# Side-chain substitutions in a minibinder against a Bacteroidota four-helix bundle

The target, a four-helix bundle protein from a Bacteroidota bacterium: MNLNTETMRQDIELRLVDFAASGIKLAGIIKKDPLYKGLADQIIRSSTSSALNYGEAQNAQSKRDFIHKSSIVLKELRETHINLQILEKAENFCQLGLLVNLLKENNELLAIFTTSIKTAKKNLKKESGG

The starting 85-residue binder: WEIDVLVYAFLLGGFQFDDPDEISNPSSQIEVFIEVLEDFENEGEPSSDQKKLVSFLKDIKSKGEKLSFKDLFKKLYNFIKKLRK

Here is the predicted structure of the unmutated complex.
Amino acid sequence: MNLNTETMRQDIELRLVDFAASGIKLAGIIKKDPLYKGLADQIIRSSTSSALNYGEAQNAQSKRDFIHKSSIVLKELRETHINLQILEKAENFCQLGLLVNLLKENNELLAIFTTSIKTAKKNLKKESGG
Amino acid sequence: WEIDVLVYAFLLGGFQFDDPDEISNPSSQIEVFIEVLEDFENEGEPSSDQKKLVSFLKDIKSKGEKLSFKDLFKKLYNFIKKLRK
């Protein structure tokens, strides 16, 4: 596999855009029940914000800037994940395939950003100590 | 978390600002990855696969091999494939 940092960044950007698009689709489904209108709106906001903030993180000028901007992405992904878990626990939608797939993708994106930020933080310390 | 995702994330965060083919010290990134994984263990997020990955990385580090980024990636990819079999 030919690894290129630009290809990796483009892959993550596409995954976040697809994640947000799927979040909007889920929101449309659950909004049909008025009890879930507020949750649907939150999912749209946080999932779309995660993609937008990652777009900003790709333009980071330093490792410190990358850590800051990526931490905002992580925050939005955590909020989205909690809301998806609430839907799963509510059981009205727990077997909806879209929800199951979104939970899985959300968890992977959380792993990616948590690990990437920790790695970048440790690399930053080595440079300053170095 | 699945170790293939963690490996991918490590490569993203460790090499965001560097061309992987031009990394002058890939062995130091092995140390960083071990530290990240051990942080996860201390935070209560370890899996048996993660522990195996840490052991694998420590073995690579102890051998003191000079690795290119492609060599490191290949070793990690093969390790993941062996776990899936």

The site was largely helical. In the starting model, the binder's first helix lay against target Met8, Ile12 and Ile112, the following loop reached target Phe66, and the third helix ran past target Lys118, Lys122 and Lys126. All structures and binding outcomes described here were computed, not measured.

## 1. D18N and V36S

With D18N and V36S, the modelled interface deteriorated sharply. No reliable bound arrangement emerged. Loop residue Asp18 had only grazed target Thr5, whereas Val36, in the third helix, had packed against target Lys118, Thr119 and Lys122. Small, polar serine may have filled that space poorly, although neither substitution was tested alone.

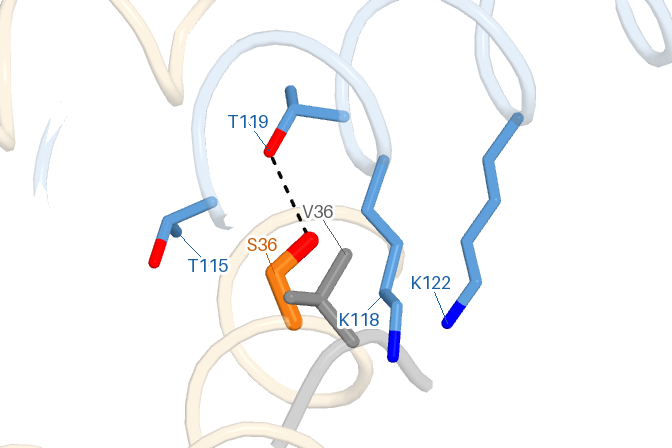
V36S beside target Thr115, Lys118, Thr119 and Lys122, with the old side chain gray, the new one orange and target residues blue. Dashes in these pictures mark polar contacts in a single prediction; some don't hold up in repeat predictions, and the text doesn't count them.

## 2. E31Q and E35R

The pair E31Q and E35R was disfavored by the calculation, which could not place the variant with confidence. These third-helix glutamates had formed salt bridges with target Lys126 and Lys122, respectively. Neutralizing one and reversing the other plausibly weakened the attraction to this positive patch.

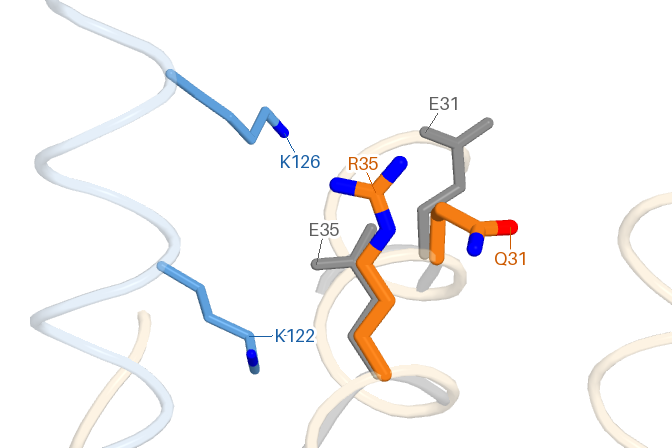
E35R and E31Q with target Lys122 and Lys126.

## 3. L11F and V36K

L11F and V36K made the modelled interface much worse, leaving its geometry uncertain. Leu11, in the first helix, had rested on target Met8, where phenylalanine may have been too bulky. Alternatively, a positive charge at binder position 36 may have been repelled by target Lys118 and Lys122.

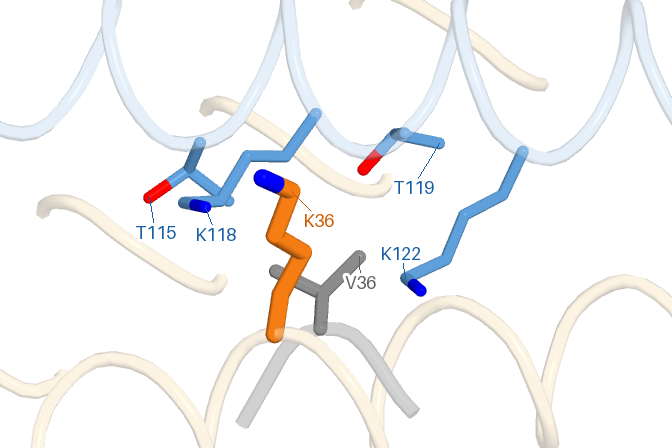
V36K laid onto the earlier design's pose, near target Lys118, Thr119 and Lys122.

## 4. W1M and E35Q

After W1M and E35Q, the modelled interface deteriorated, and no dependable pose was found. The binder's terminal Trp1 had hydrogen-bonded to target Asn107 and covered Leu110, Ala111 and Thr114. Methionine lacked its ring and hydrogen-bond donor, while glutamine lacked the charge that paired Glu35 with target Lys122. Their separate effects were unresolved.

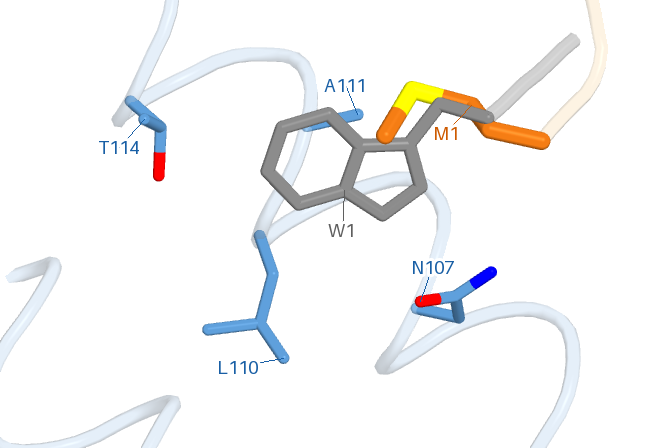
W1M laid onto the earlier design's pose, near target Asn107, Leu110, Ala111 and Thr114.

## 5. Q16F and V32I

Q16F with V32I left the modelled interface about level. In the binder's loop, Phe16 kept contact with target Phe66 and traded a backbone hydrogen bond to target Arg9 for packing. In the third helix, Ile32 additionally reached target Asn123, but neighboring Val36 lost target Thr119. The starting design remained the running best.

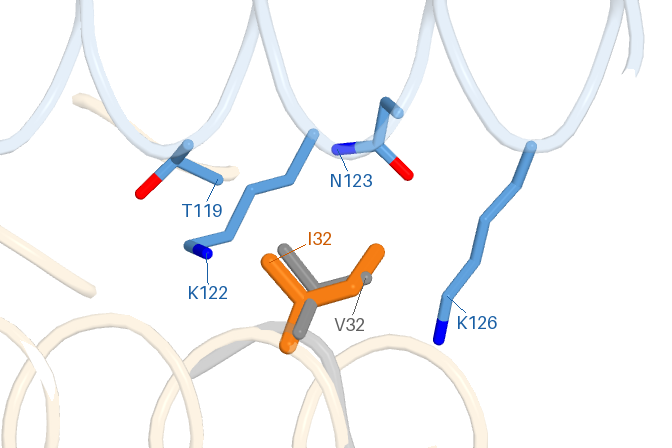
V32I among target Thr119, Lys122, Asn123 and Lys126.

## 6. E2K and A9G

E2K and A9G improved the modelled interface, and both entered the running best. Binder position 2 made no persistent contact either way. In the first helix, Ala9 had packed against target Ile112 and Thr115, which glycine only brushed, and the backbone hydrogen bond to target Ser116 passed from binder residue 9 to Gly13. Removing the methyl group may have let the helix settle differently, though the contacts did not clearly explain the gain.

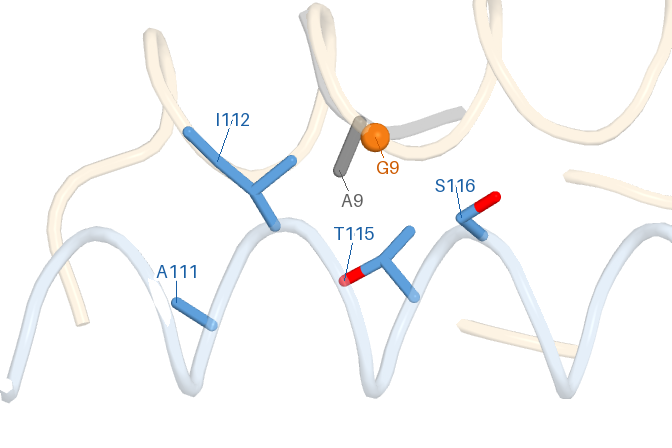
A9G facing target Ile112, Thr115 and Ser116.

## 7. E35T and F69R

Introducing E35T and F69R made little difference to the calculation, and neither was kept. Binder Thr35 still packed on target Lys122 but lost the glutamate's salt bridge, by then made with target Lys126. In the fifth helix, Arg69 scarcely met target Thr5, on which phenylalanine had rested. Both lost contacts appeared dispensable.

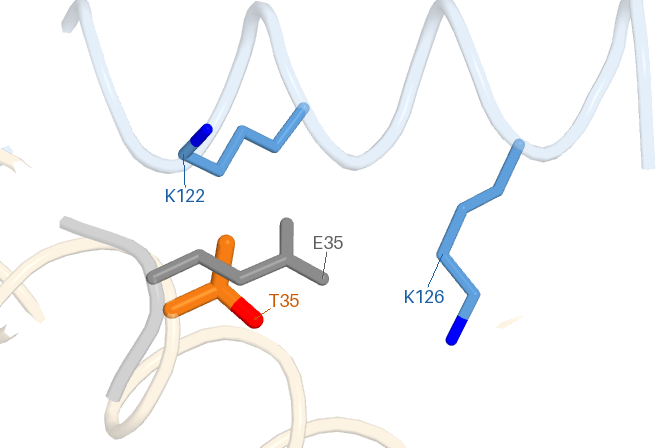
E35T beside target Lys122 and Lys126.

## 8. S28K and F40Y

S28K and F40Y were favored by the calculation and carried forward. Both lay in the third helix, where position 28 had no lasting target contact before or after. Tyr40 preserved the ring's packing against target Thr114 and Lys118 and added hydrogen bonding to the side chain and backbone of target Thr115. Its hydroxyl was the likelier source of the gain, although it was not tested in isolation.

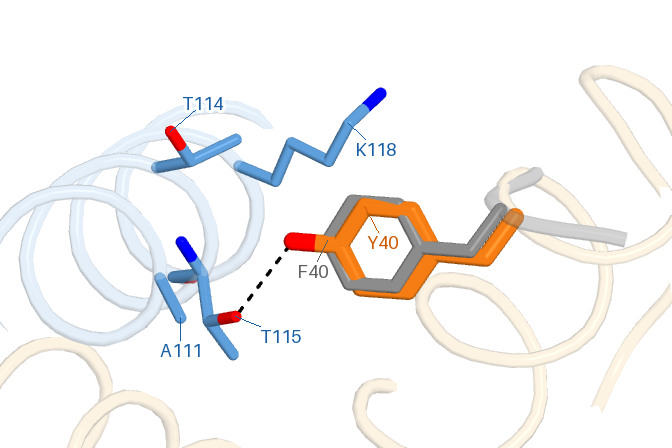
F40Y against target Thr114, Thr115 and Lys118.

## 9. L6M and G14S

The modelled interface under L6M and G14S was poorer than that of the running best. Old and new residues at these first-helix positions only skimmed the target, at Thr115 for position 6 and at Thr119 and Asn123 for position 14. Elsewhere, binder Leu12 lost target Arg9, while new salt bridges formed. The contacts offered no clear cause.

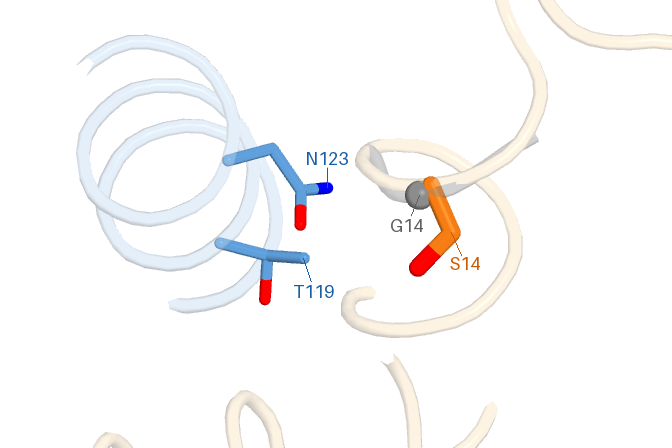
G14S near target Thr119 and Asn123.

## 10. G13V and D18R

For G13V and D18R, the prediction hardly moved, and the running best stood. In the first helix, Val13 exchanged glycine's backbone hydrogen bond for packing on target Phe66, Ser116, Thr119 and Ala120. In the loop, Arg18 lost the aspartate's hydrogen bond to target Thr5 and salt bridge to target Arg9. Gain and loss may have cancelled.

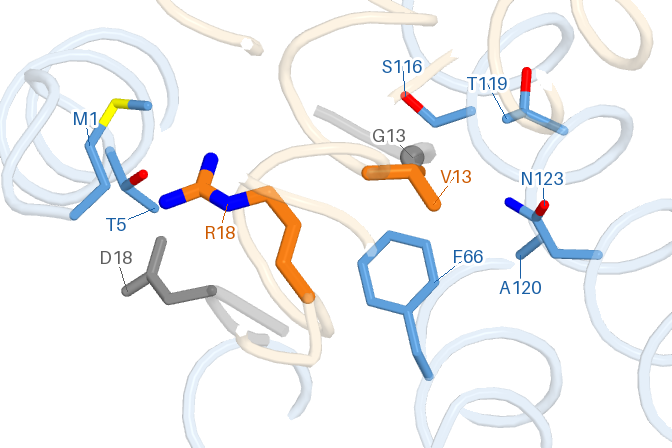
G13V and D18R with target residues including Thr5, Phe66, Ser116, Thr119 and Ala120.

## 11. D4K and V5D

With D4K and V5D, the modelled interface improved, giving a new running best. In the first helix, Lys4 formed a salt bridge with target Glu108, where aspartate had made no stable contact. Asp5 kept valine's packing on target Glu108 and Ile112, lost Ala111, and brought a like charge close to Glu108. The new bridge may have outweighed that repulsion.

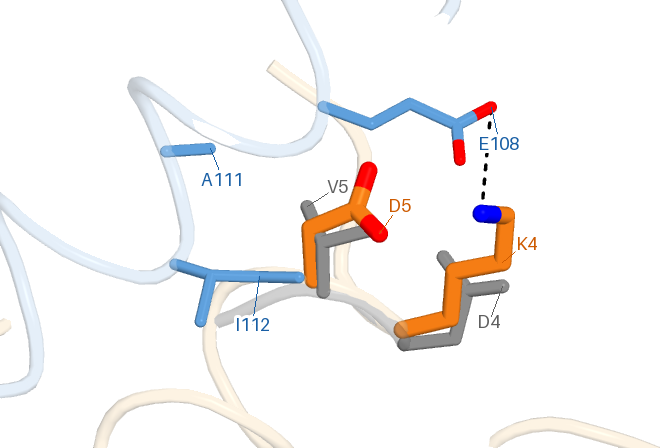
V5D and D4K beside target Glu108, Ala111 and Ile112.

## 12. Q29E and F73M

Q29E and F73M had no appreciable effect on the prediction and were not retained. Third-helix Glu29 lost glutamine's hydrogen bond to target Asn123, while fifth-helix Met73 packed on target Leu3 as phenylalanine had. Binder Lys2 replaced Lys4 as the partner of target Glu108, suggesting that either lysine could serve.

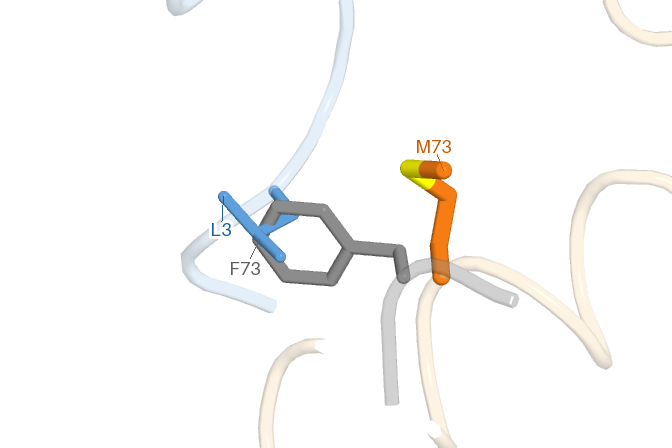
F73M against target Leu3.

## 13. W1M and Q16G

Combining W1M with Q16G left the modelled interface essentially as good as before, and the running best was unchanged. Binder Met1 retained only target Ala111 of tryptophan's partners. Gly16 lost target Phe66 but kept the hydrogen bond to target Arg9, which needed no side chain. Trp1 thus seemed nonessential in this background.

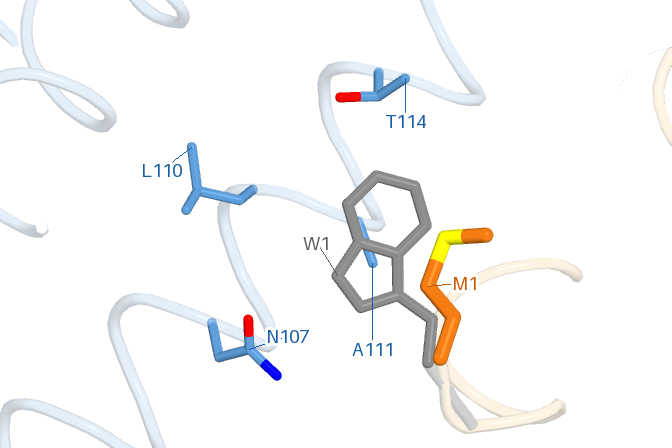
W1M near target Asn107, Leu110, Ala111 and Thr114.

## 14. Q16F and F73I

Q16F and F73I were neither favored nor disfavored, and were set aside. Binder Phe16 kept the backbone bond to target Arg9 and spread over Arg9, Gln58 and Phe66, while binder Ile73 maintained contact with target Leu3. Binder Leu12 lost target Arg9 and Ile12, perhaps offsetting the ring's extra packing.

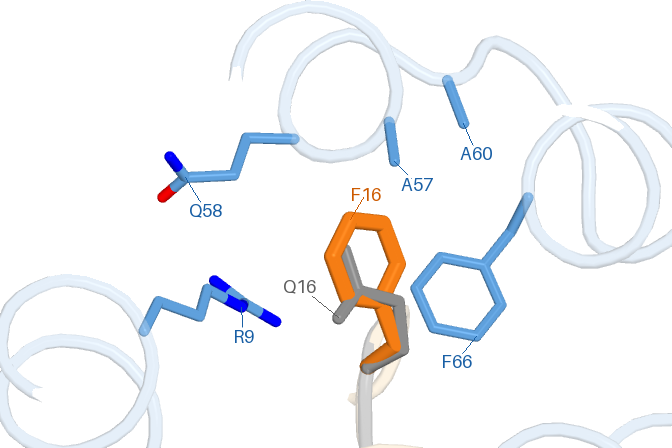
Q16F among target Arg9, Gln58 and Phe66.

## 15. Q16K and K28P

The substitutions Q16K and K28P were disfavored by the calculation. Binder Lys16 hydrogen-bonded to the backbone of target Gln58, but lost the bond to target Arg9 and placed a positive charge beside it. Pro28 made no steady contact, yet may have distorted the third helix, since adjacent Gln29 lost its bond to target Asn123. Either change could have been responsible.

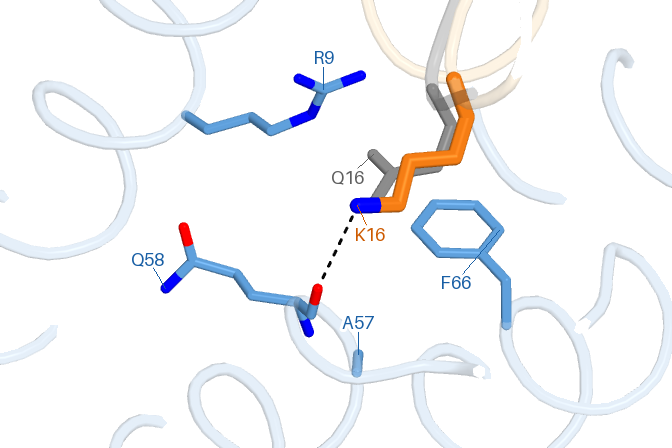
Q16K near target Arg9, Gln58 and Phe66.

## 16. K4T and Y8D

K4T and Y8D produced a roughly equal modelled interface and were not adopted. Binder Thr4 lost the salt bridge to target Glu108, which binder Lys2 took over. First-helix Tyr8 had packed on target Met8, Ile12 and Ile112 and hydrogen-bonded to Asp11 and the Met8 backbone; aspartate kept only Ile112. The contacts did not explain why this loss was tolerated.

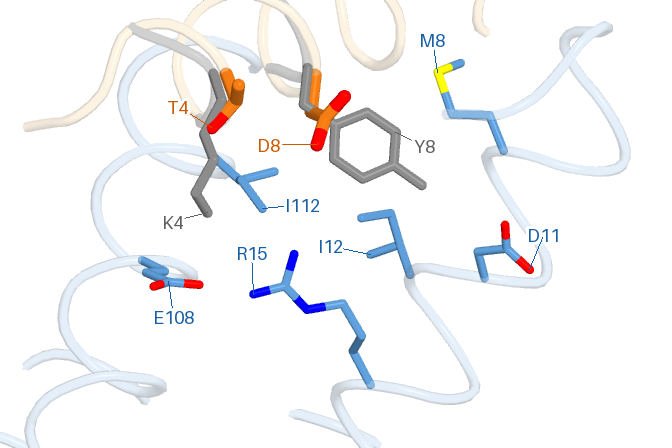
Y8D and K4T with target Met8, Asp11, Ile12, Glu108 and Ile112.

## The final design and what the predictions favored

The best design overall came from step 11 and carried E2K, D4K, V5D, A9G, S28K and F40Y. Its interface was modelled with confidence and was far better than the starting one by the calculation.

Its sequence: WKIKDLVYGFLLGGFQFDDPDEISNPSKQIEVFIEVLEDYENEGEPSSDQKKLVSFLKDIKSKGEKLSFKDLFKKLYNFIKKLRK

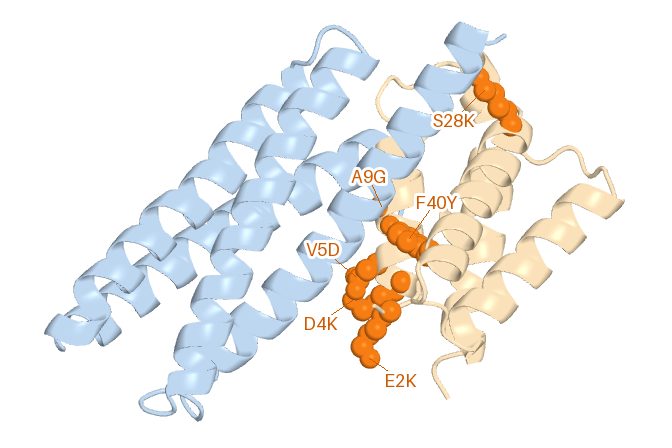
The whole final complex, with the target pale blue, the binder pale orange and side chains differing from the start as orange spheres.

Since substitutions came in pairs, preferences at single positions remained inferences. On the binder's first helix, the predictions favored glycine at 9 and a lysine at 4 or 2 within reach of target Glu108, with leucines at 11 and 12 covering target Met8. On the third helix, they favored tyrosine at 40 against target Thr115 and nonpolar residues at 32 and 36, with acids at 39 and 43 facing target Lys122 and Lys118. Binder positions 1, 8, 16, 69 and 73 touched the target but tolerated some replacement.

The calculations argued against serine or lysine at binder position 36 and against removing both acids at 31 and 35. They also advised caution over lysine at 16, beside target Arg9, and proline within the third helix.